Side-chain choices in a minibinder for a DUF951 protein

The starting design was a 77-residue minibinder that laid its second and third helices against a bacterial DUF951 domain-containing protein. None of these binders was made or assayed, so all structures and binding effects are predictions.

Target sequence: MAHLDLAIHDIVQLRKPHPCGGYHWRVTRLGADIGLRCMTCDHKVMLPRATVEQRTKAHFDAEGQPKPASSKEPSSS

Starting design: MKKLSKKEMARLIVREAEKENWLSQKQVHNVGDRIWAKYAKYAPAKNISEFGYDAQHIAGQELFKRLKRRLAALKNR

The predicted pose of the binder on its target:
Amino acid sequence: MAHLDLAIHDIVQLRKPHPCGGYHWRVTRLGADIGLRCMTCDHKVMLPRATVEQRTKAHFDAEGQPKPASSKEPSSS
Amino acid sequence: MKKLSKKEMARLIVREAEKENWLSQKQVHNVGDRIWAKYAKYAPAKNISEFGYDAQHIAGQELFKRLKRRLAALKNR
């Protein structure tokens, strides 16, 4: 159960920047597949939940505040 | 027919996109999405949404580089 607590309107930053220069995606749909919309170019994609969790570098709530992962070891020193 | 790798699909997307006139990031994404939809049947069935995201990401890196060159050429016309 170690995964992101994704909610509609949350923001995820993916490890690789989108080629348009954007890093951040708004969650538009929940389920087994997660709907994401690039906040820079408005491009819409669908990715499996596991893929999103694996590839997310940072997760923020709708207000832009970081959402901590579970109690797992954060890599920050 | 034969299944394409991510790199082969990305090359296909780039070559098909080069046949069209696009001068903005939004146009590049629209063209890429359309070409992906047309050729998705040649992608492996396993993890197809992740495959499509990855193939379009590879293609987008090249297309956005070429977009910059197209725009520069217009300035020097």

On binder helix 2, Q25, H29 and D33 faced a patch formed by the target's H18, C20, C41 and H43. On helix 3, E50 and D54 paired with target R55, Y53 rested on target W25, V45 and L47, and H57 and F64 lay along the target loop around P19.

Trial 1 introduced the binder mutation E50M. The glutamate had hydrogen bonded to target T51 and formed a salt bridge with R55. Computed binding went down sharply, and the variant could not be placed reliably. Methionine has a similar reach but no charge, so it probably lost both polar interactions.

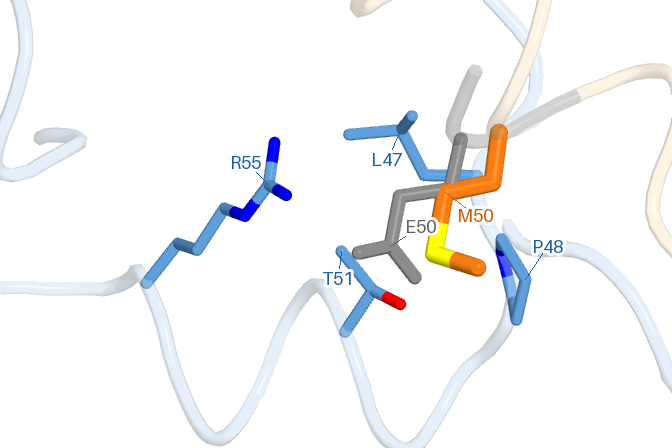
E50M beside target L47, P48, T51 and R55, with the old side chain gray, the new one orange and target residues blue. Dashes in these pictures mark polar contacts in a single prediction; the discussion ignores those that don't recur across predictions.

In trial 2, S49I replaced a helix 3 serine that only grazed target M46, L47 and P48. There was a large drop in computed binding. No dependable pose emerged, though a branched side chain may have been too bulky here.

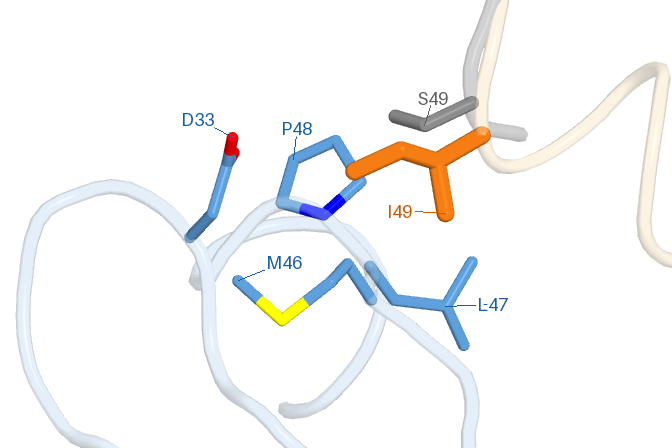
S49I, laid onto the earlier design's pose, with target D33, M46, L47 and P48.

Trial 3, D33L, changed the binder aspartate that lay against target H43 and hydrogen bonded to it. Computed binding fell steeply, leaving the binder's position uncertain. Leucine is shaped much like aspartate but cannot accept a hydrogen bond, which suggests that the bond mattered.

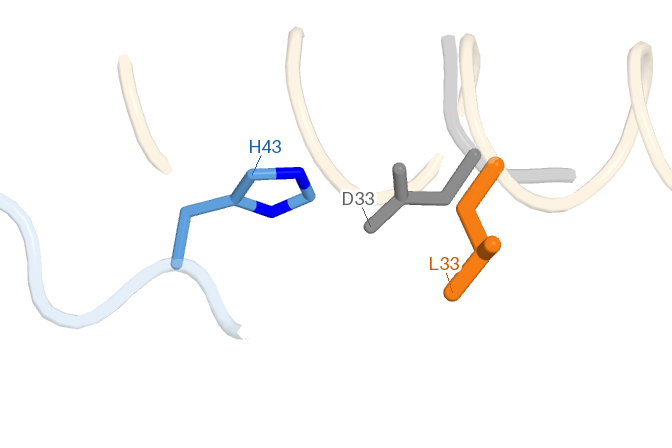
Binder mutation D33L next to target H43.

Trial 4 made D54K, at the aspartate that formed a salt bridge with target R55. This sent computed binding far down, with no trustworthy pose. The likely cause was a positive charge facing arginine where a negative one had been.

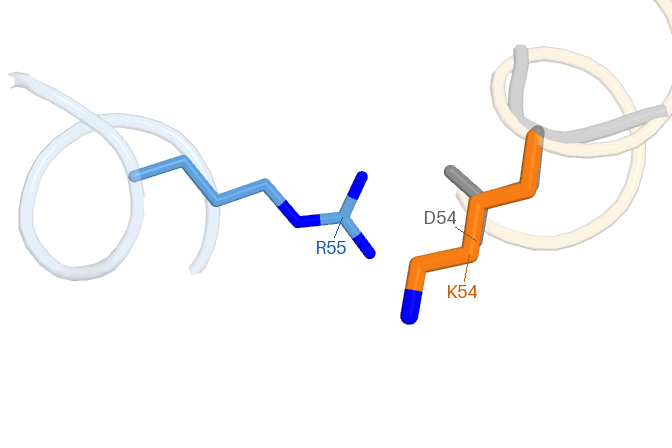
D54K, laid onto the earlier design's pose, with target R55.

Trial 5, E50Y, put an aromatic ring in place of the glutamate that held target T51 and R55. Computed binding went down a long way, and the arrangement of the complex was unclear. Tyrosine can hydrogen bond, but presumably could not make up for the salt bridge.

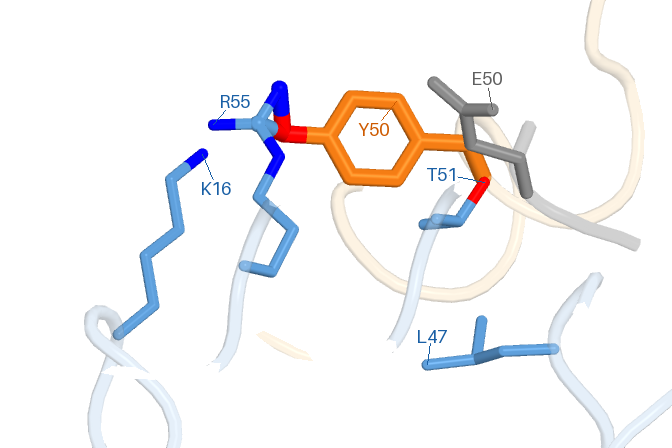
E50Y with target K16, L47, T51 and R55.

In trial 6, E50P exchanged the same partner of target T51 and R55 for proline. The loss in computed binding was large, and no pose was convincing. Besides removing the charge, proline may have disturbed the backbone of helix 3.

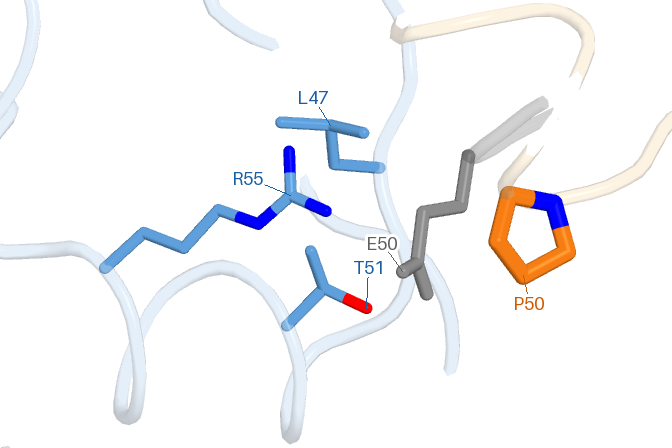
E50P, laid onto the earlier design's pose, with target L47, T51 and R55.

Trial 7, E50D, shortened the acid that reached target T51 and R55 by one carbon. Computed binding dropped heavily, again without a reliable placement. Since all four replacements fared badly, the position seemed to need both glutamate's charge and its length.

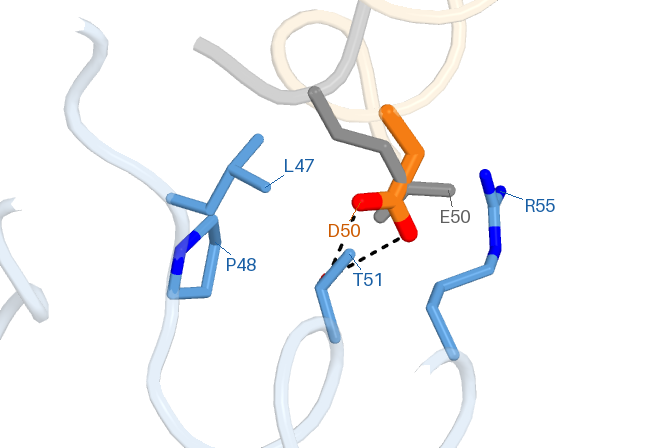
E50D near target L47, P48, T51 and R55.

Trial 8 tried S49F at the serine that skimmed target M46, L47 and P48. Computed binding went down, though less than with isoleucine. The pose was uncertain. Crowding was plausible, but size alone could not explain why the larger residue cost less.

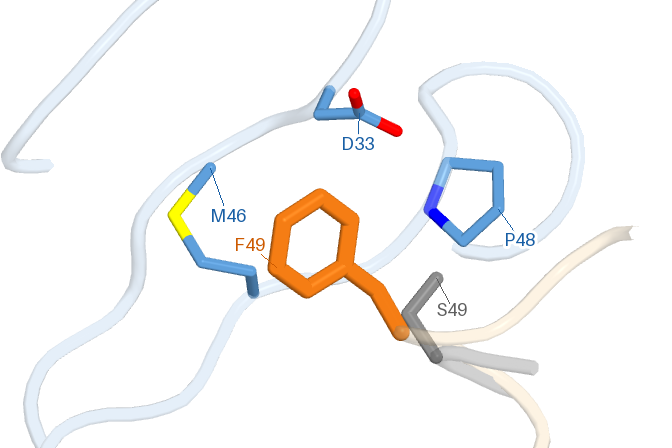
S49F with target D33, M46 and P48.

Trial 9, H29W, enlarged the helix 2 histidine that sat against target H18, C41 and H43. Computed binding went up, and this variant replaced the starting design as the running best. Tryptophan kept those neighbors and added target P19, which binder Q61 now touched as well. The broader ring probably covered the patch more fully.

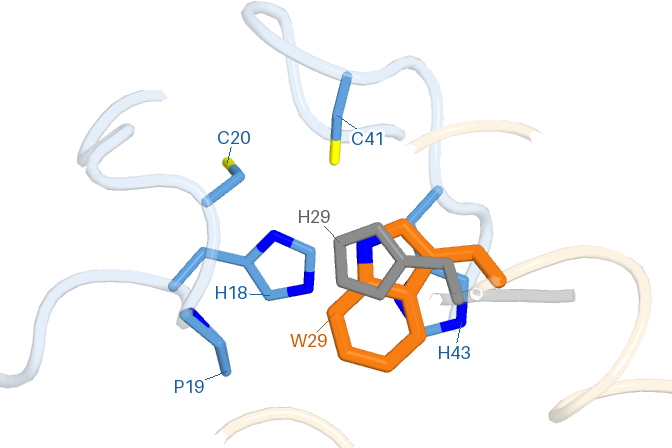
H29W among target H18, P19, C20, C41 and H43.

Trial 10 added Q61V, changing the helix 3 glutamine that leaned on target P19. Computed binding rose, so the running best became H29W+Q61V. Valine still met P19, and binder H57 gained a contact with target K16. A compact nonpolar group likely suited the proline ring better than a flexible amide.

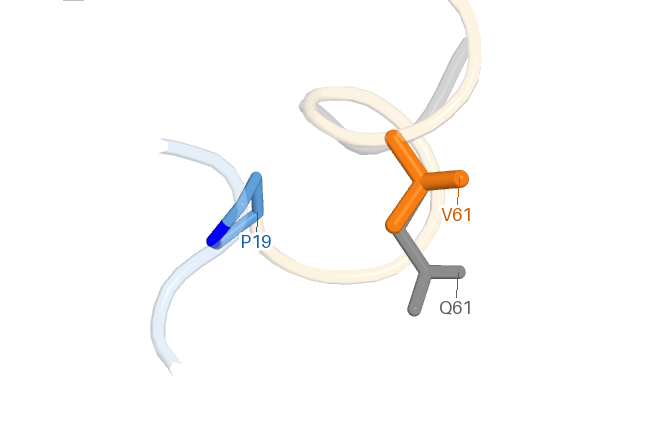
Q61V beside target P19.

In trial 11, H57I replaced a histidine that touched target K16 and P19 and hydrogen bonded to the backbone of P17. The result was a fall in computed binding. Isoleucine retained only the P19 contact, and its nonpolar surface apparently could not compensate for the lost interactions.

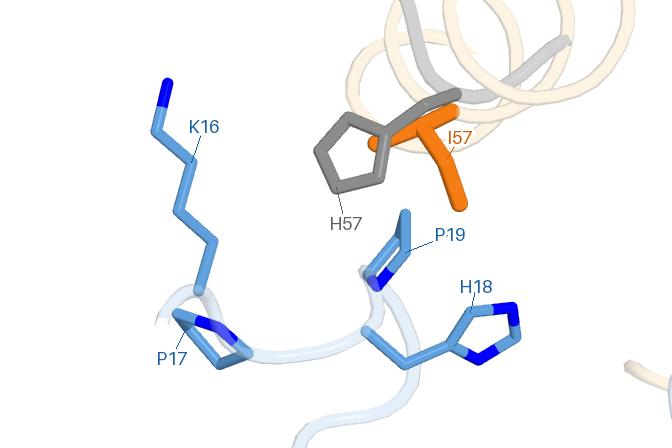
H57I with target K16, P17, H18 and P19.

Trial 12 made S49M. In the running best, this serine now hydrogen bonded to the target's D33 and rested against its M46. Computed binding declined. Methionine touched both residues but made no hydrogen bond, and binder E50 lost contact with target P48. Together with the isoleucine and phenylalanine variants, this pointed to a preference for a small polar residue.

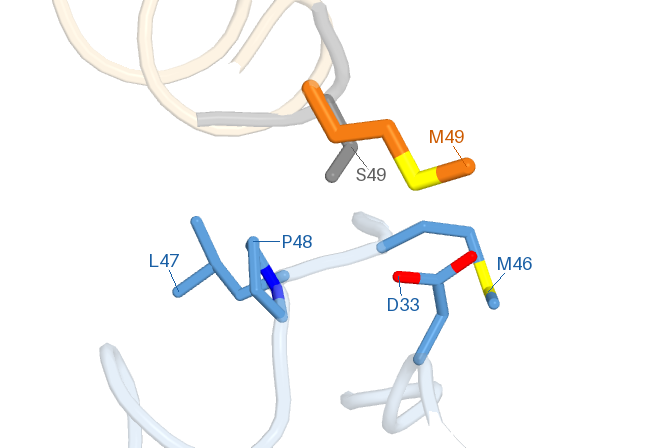
S49M near target D33, M46, L47 and P48.

Trial 13, D54E, lengthened the aspartate paired with target R55. Computed binding went sharply down. The salt bridge survived, so the contacts did not explain the result. The longer side chain may have had to adopt a strained shape to keep it.

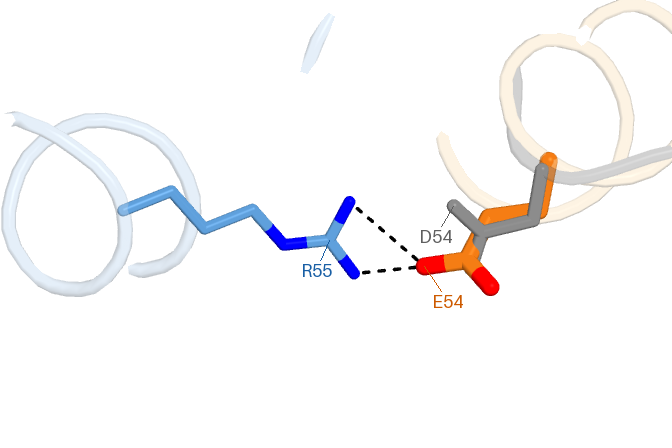
D54E next to target R55.

In trial 14, F64V trimmed the helix 3 phenylalanine that lay over target P19 and C20. Computed binding went up by a wide margin, and the mutation joined the running best. Valine touched only P19, while binder W29 reached target C20 and binder D33 settled back against target H43. Removing the bulky ring may have let helix 2 seat more closely.

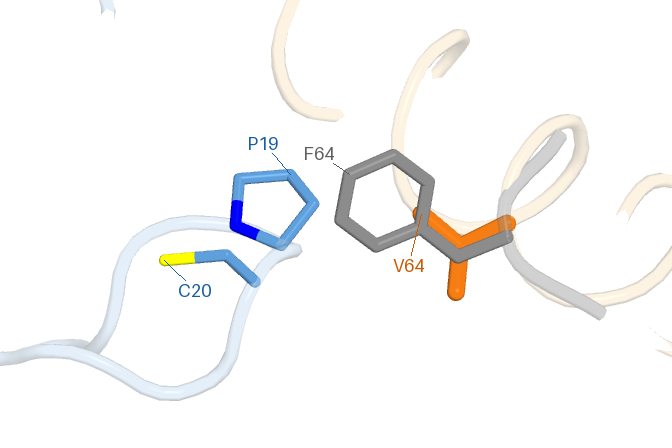
F64V with target P19 and C20.

Trial 15, W29Q, replaced the tryptophan that now spanned target H18, P19, C20, C41 and H43. Computed binding plunged. Glutamine reached only H43, and binder V61 came away from target P19. This fitted the idea that the patch favored a broad aromatic surface.

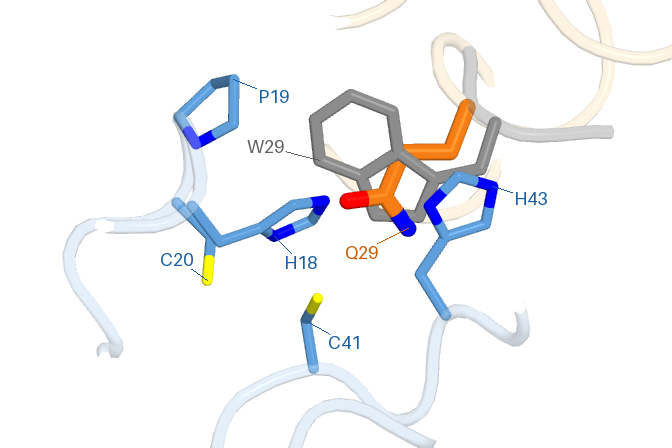
W29Q among target H18, P19, C20, C41 and H43.

Trial 16 made G60I, at a helix 3 glycine that just brushed target P19. A steep fall in computed binding followed. Isoleucine pressed against P19, but binder D33 no longer nestled against target H43, and binder S49 shifted from target M46 to P48. The added bulk probably acted as a wedge and tilted the binder.

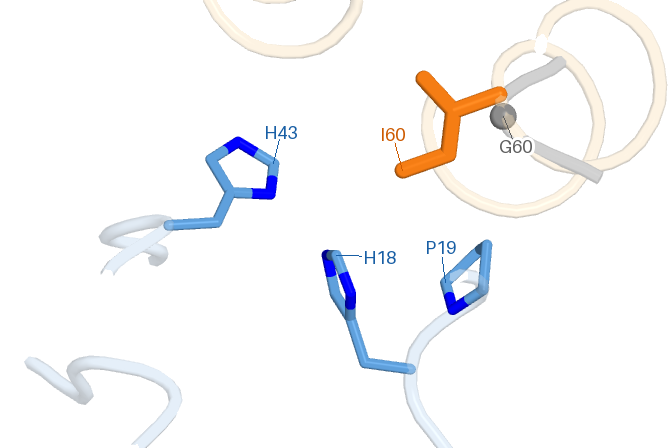
G60I with target H18, P19 and H43.

The best design overall was H29W+Q61V+F64V, with computed binding far above the start and a confidently predicted interface.

Final design: MKKLSKKEMARLIVREAEKENWLSQKQVWNVGDRIWAKYAKYAPAKNISEFGYDAQHIAGVELVKRLKRRLAALKNR

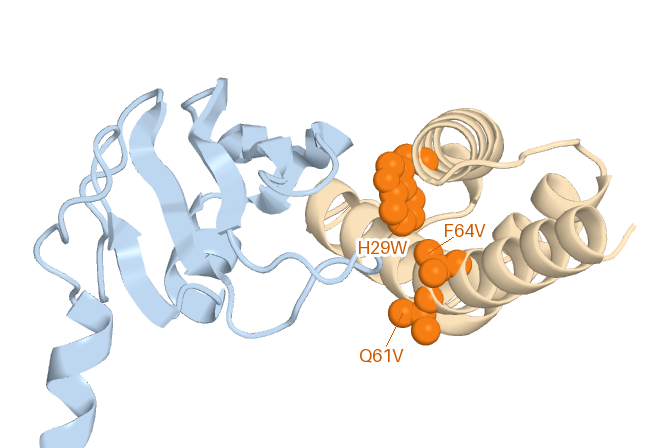
The final complex, with the target pale blue, the binder pale orange and the side chains of H29W+Q61V+F64V as orange spheres.

For this target, the predictions favored a broad aromatic residue at binder position 29, covering the target patch from H18 and P19 across to C41 and H43, and compact valines at 61 and 64 against target P19. They also favored precisely sized polar side chains on the binder: E50 for target T51 and R55, D54 for target R55, D33 for target H43, H57 for the backbone of target P17, and S49 for target D33. Binder Q25 and Y53 stayed in the interface, but were never varied. The changes to avoid, by the same predictions, were removing the charge of the interface acids, altering side-chain length at 50 or 54, giving up the rings at 29 or 57, and adding bulk at 49 or 60.